# Fitting a nanobody to the copper resistance protein CopC

The surface this nanobody covers on CopC, a copper resistance protein from Saccharobesus litoralis, consists of a loop, short pieces of strand and the end of the chain. It mixes polar serine and asparagine side chains with oily, flexible methionines.

Target sequence: MKKLLTLLFTLTITFSALGHAKLEAITPSNNAMLMHSPKELALSFNHAVKAVKVVLKKKKGQVVNFSFKPSKHAQKQFKWALPKLSPAMYEVEWTILGSDGHKIKGSSEFMVH

Starting nanobody: EVQLVESGGGLVQTGDSLRLSCAASGSSGFTDSAAWFRQAPGKQRELVARVGVTKLTPYADFAKVRFTISRDTAKQTVYLQMSSLRPEDTAVYYCAVPWVFTNYWGQGTQVTVSS

Residues are numbered sequentially along each chain, without an antibody numbering scheme. Every structure and every effect on binding here comes from a computed assessment of the interface, with nothing measured.

At the start, the binder's CDR3 lies along target residues 27 to 35, with framework residues F37 and W105 resting on target N31. CDR1 reaches target M33, M35 and H113, while CDR2 meets target A88 and M111. Each step makes one change to the current lead, the best design so far.

## Step 1: D32F

D32F weakens predicted binding relative to the starting design. Binder D32, in CDR1, rests against target M35. Phenylalanine is often a good neighbour for methionine, but this variant has no reliable modelled pose, so the cause of the loss is unclear.

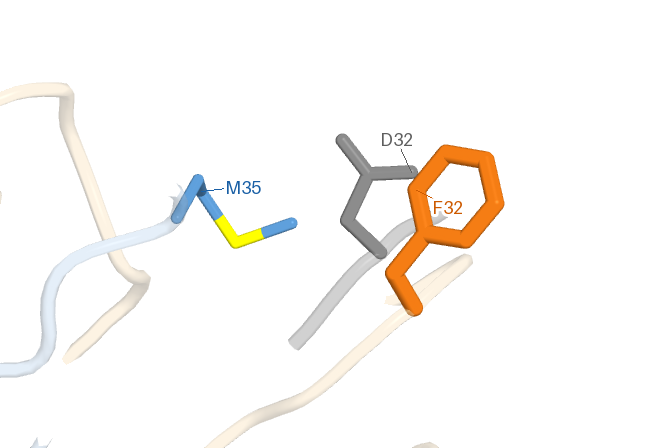
D32F beside target M35, with the old side chain in gray, the new one in orange and target residues in blue. Here and below, any dashes link polar atoms that lie close in one sampled model; the discussion ignores those that don't recur across predictions.

## Step 2: N103T

With N103T, the target is expected to find the binder a much looser partner. Binder N103, in CDR3, hydrogen bonds to the backbone of target N31 and M33 and packs against A32 and M33. The variant cannot be placed with confidence. Threonine is shorter and lacks the amide, so it probably cannot bridge the same backbone groups.

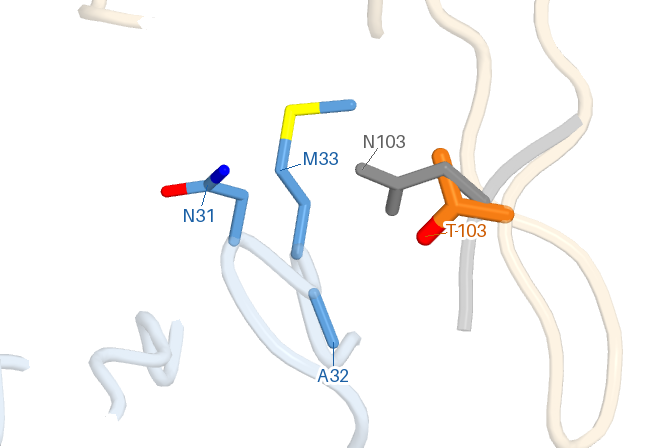
N103T laid onto the earlier design's pose, with target N31, A32 and M33.

## Step 3: T102E

With T102E in place, the binder is predicted to bind much worse. The hydroxyl-bearing T102 in CDR3 makes a hydrogen bond to target S29, and no dependable pose emerges without it. Glutamate can accept hydrogen bonds, but its length and charge may not suit so close a contact.

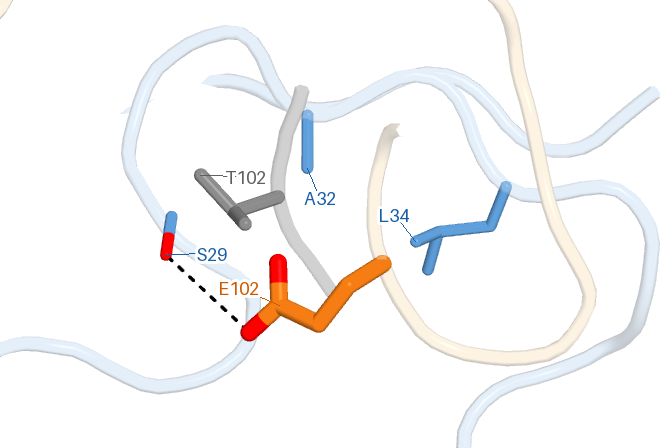
T102E with target S29, A32 and L34.

## Step 4: L56Y

L56Y is predicted to reduce affinity sharply. Binder L56, in CDR2, makes a nonpolar contact with the small target residue A88. The tyrosine variant's position is uncertain, though a broad, rigid ring may be hard to accommodate here.

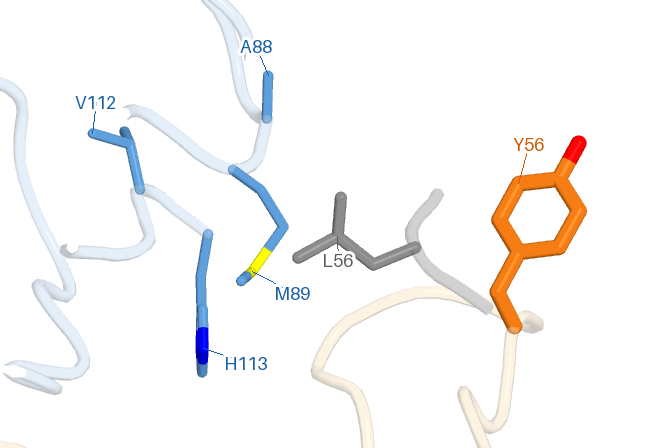
L56Y laid onto the earlier design's pose, with target A88, M89, V112 and H113.

## Step 5: T102F

The binder bearing T102F is modelled to engage the target far less tightly than the current lead. Phenylalanine adds bulk and has no side-chain group to replace threonine's hydrogen bond to target S29. Either could explain why no convincing complex forms in the prediction.

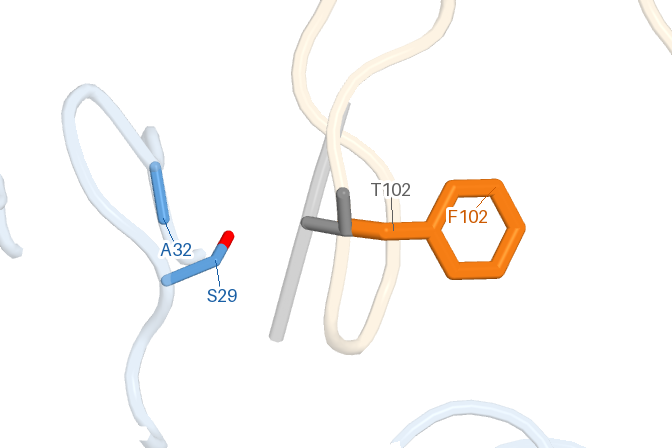
T102F with target S29 and A32.

## Step 6: N103Y

N103Y greatly weakens computed binding. Tyrosine has a polar tip, but carries it much farther out than the asparagine amide that meets the backbone of target N31 and M33. As with threonine, the pose is unresolved, suggesting that the placement of the polar atoms matters here.

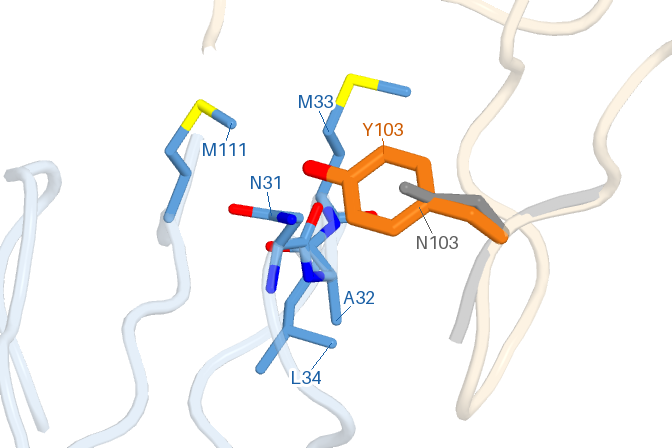
N103Y laid onto the earlier design's pose, with target N31, A32, M33, L34 and M111.

## Step 7: K55L

K55L should make the binder a much looser partner, according to the prediction. Binder K55, in CDR2, has no consistent contact with the target, yet the leucine variant lacks a trustworthy pose. The contacts do not explain this result.

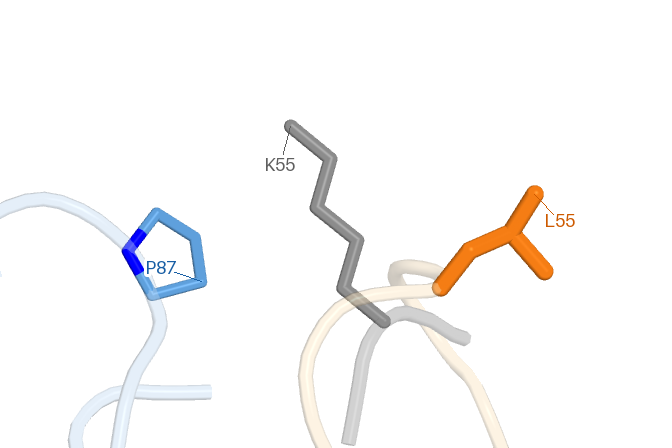
K55L with target P87.

## Step 8: T102I

Carrying T102I, the binder is expected to bind far worse, and its placement is again uncertain. Isoleucine keeps threonine's branched shape but drops the hydroxyl that can bond to target S29. Charged, aromatic and aliphatic replacements all fare poorly, which points to a need for a small polar side chain.

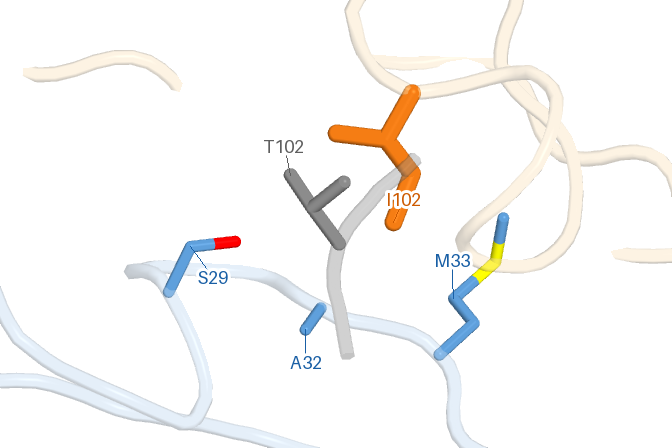
T102I laid onto the earlier design's pose, with target S29, A32 and M33.

## Step 9: P98T

The prediction marks P98T as strongly affinity-reducing. Binder P98, in CDR3, lays its ring against target M33 and M35, and the variant finds no settled pose. Threonine puts a polar group beside those methionines and may also relax a loop shape that proline holds.

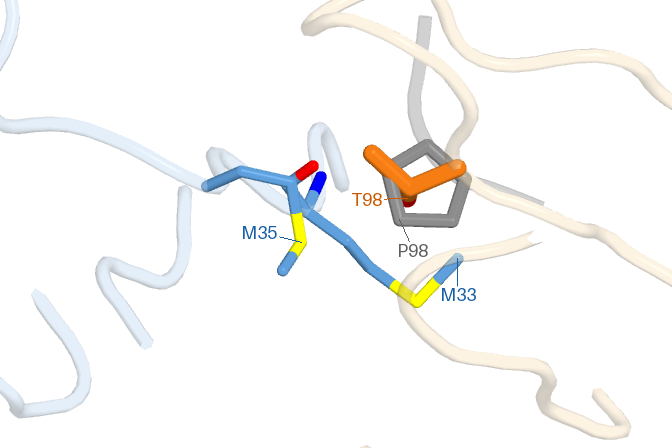
P98T with target M33 and M35.

## Step 10: V100T

With V100T, the binder is predicted to hold the target about as tightly as the current lead does. Both valine and threonine only graze target L34, which may be why this CDR3 position tolerates a hydroxyl. Elsewhere, binder F37 picks up target M33 and binder L47 picks up M111, while binder S33 loses its hydrogen bond to target H113. The starting design remains the current lead.

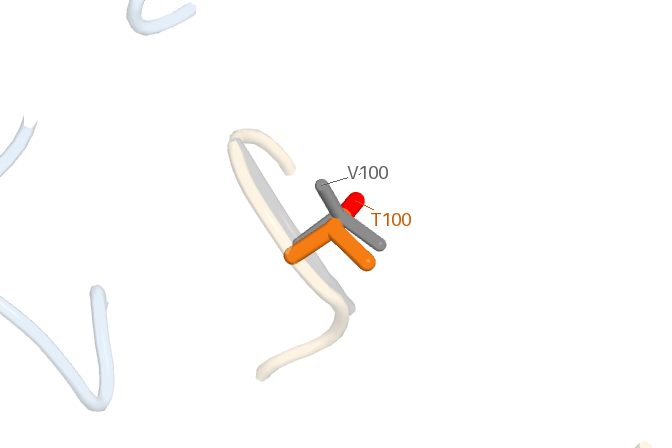
V100T, with no target residue close enough to be drawn.

## Step 11: L56M

L56M leaves computed binding essentially unchanged. Methionine keeps leucine's contact with target A88 and also reaches M89 and M111, while the bond from binder S33 to target H113 disappears. A flexible chain seems to fit where tyrosine's ring does not, but the wider contact brings no net gain and the change is not kept.

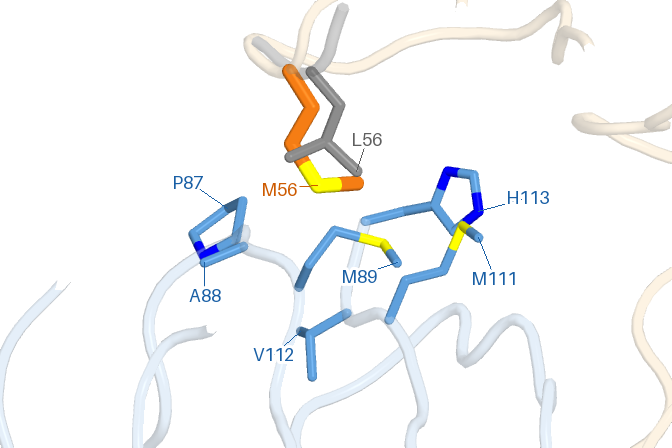
L56M with target P87, A88, M89, M111, V112 and H113.

## Step 12: S33V

Given S33V, the target is predicted to find the binder a much tighter partner. In CDR1, serine's hydrogen bond to target H113 gives way to valine packing against both M35 and H113. A compact nonpolar side chain probably suits the space between a methionine and a histidine ring.

Target H113 still has a hydrogen-bond partner, now binder T54. Binder F37 also gains contacts with target M33 and M111, while binder R50 leaves M111, so the benefit may extend beyond the valine itself. The S33V design becomes the current lead.

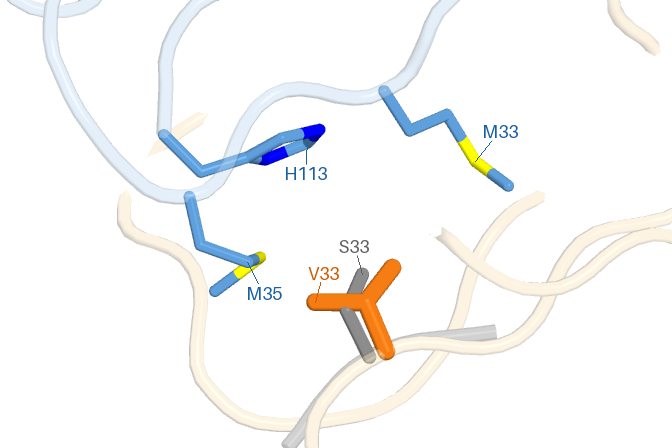
S33V with target M33, M35 and H113.

## Step 13: D32F

With D32F added beside V33, the binder is predicted to bind worse than the current lead. This time there is a pose to read: aspartate touches target M35, whereas phenylalanine makes no lasting target contact. Binder T54 also loses its hydrogen bond to target H113, and binder R50 returns to M111. The ring appears to offer nothing in exchange for what is lost, and D32 stays.

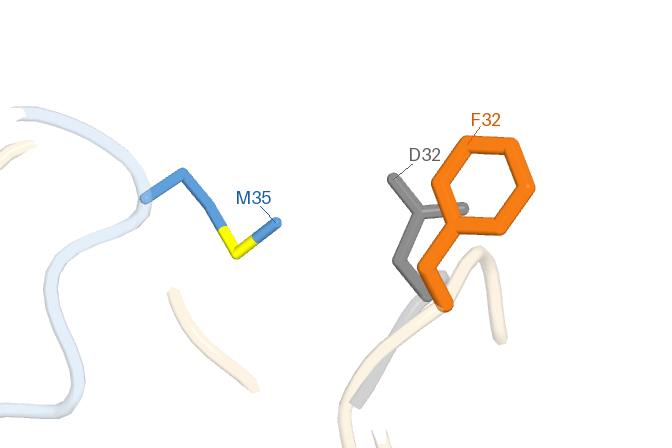
D32F with target M35.

## Step 14: P98G

P98G is computed to lower affinity substantially. Glycine leaves no side chain to cover target M33 and M35, and the complex is no longer reliably placed. Glycine and threonine both remove proline's ring, so its packing, its stiffness or both are likely to matter.

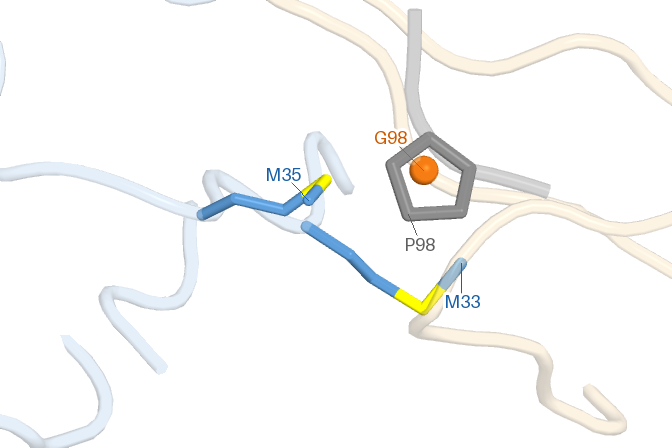
P98G with target M33 and M35.

## Step 15: F101M

The binder bearing F101M is modelled to engage the target more tightly than the current lead. Binder F101, in CDR3, packs against target T27, and its backbone hydrogen bonds to S29. Methionine preserves all of this and adds contacts with target P28, L34 and P38. Its flexible chain probably follows this largely nonpolar patch better than a flat ring can. F101M joins S33V in the current lead.

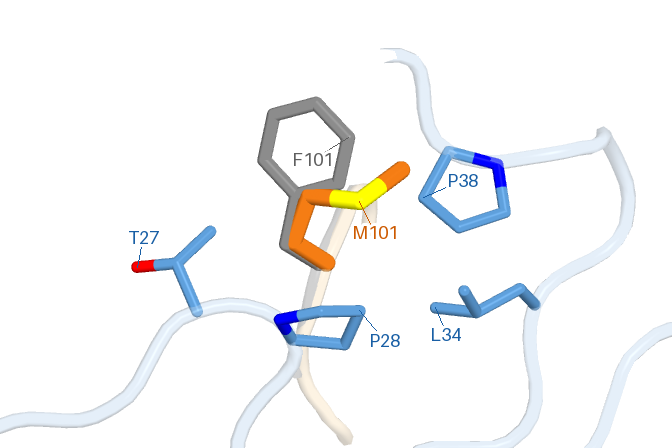
F101M with target T27, P28, L34 and P38.

## Step 16: N103T

N103T greatly weakens predicted binding relative to the current lead. Asparagine still bonds to the backbone of target N31 and M33 in that design, and threonine again leaves the pose in doubt. The gains at binder positions 33 and 101 apparently cannot make up for losing the amide, so N103 stays.

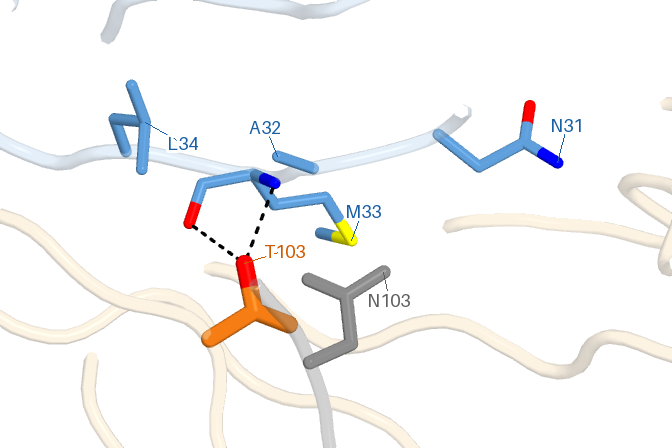
N103T with target N31, A32, M33 and L34.

## The resulting design

The best design overall carries S33V and F101M. It is predicted to bind far better than the starting nanobody, with moderate confidence in the modelled interface. In that complex, binder R50 and L56 also pack against target H113, and framework D61 forms a salt bridge with target K60.

Final nanobody: EVQLVESGGGLVQTGDSLRLSCAASGSSGFTDVAAWFRQAPGKQRELVARVGVTKLTPYADFAKVRFTISRDTAKQTVYLQMSSLRPEDTAVYYCAVPWVMTNYWGQGTQVTVSS

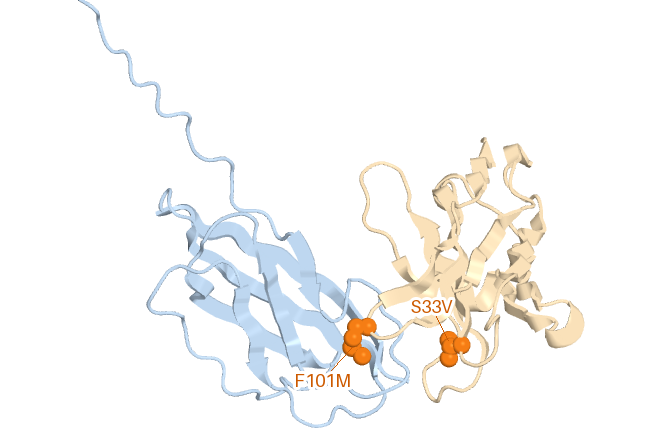
The whole final complex, with the target in pale blue, the binder in pale orange and the side chains changed from the start as orange spheres.

## What this target wants from a binder

The predictions favor precise polar contacts along the target loop from S29 to M33. Binder position 102 is best left as a threonine bonding to S29, and position 103 as an asparagine bonding to the backbone of N31 and M33.

Around that core, they favor well-fitted nonpolar side chains on the binder: proline at 98 against target M33 and M35, valine at 33 against M35 and H113, and methionine at 101 across T27, P28, L34 and P38. Leucine or methionine serves at 56, near target A88, and valine or threonine at the peripheral position 100.

They argue against replacing P98, T102 or N103, and against the aromatic rings tried at 32, 56, 102 and 103. They also favor keeping K55 over leucine, a reminder that a residue with no steady contact is not necessarily free to change.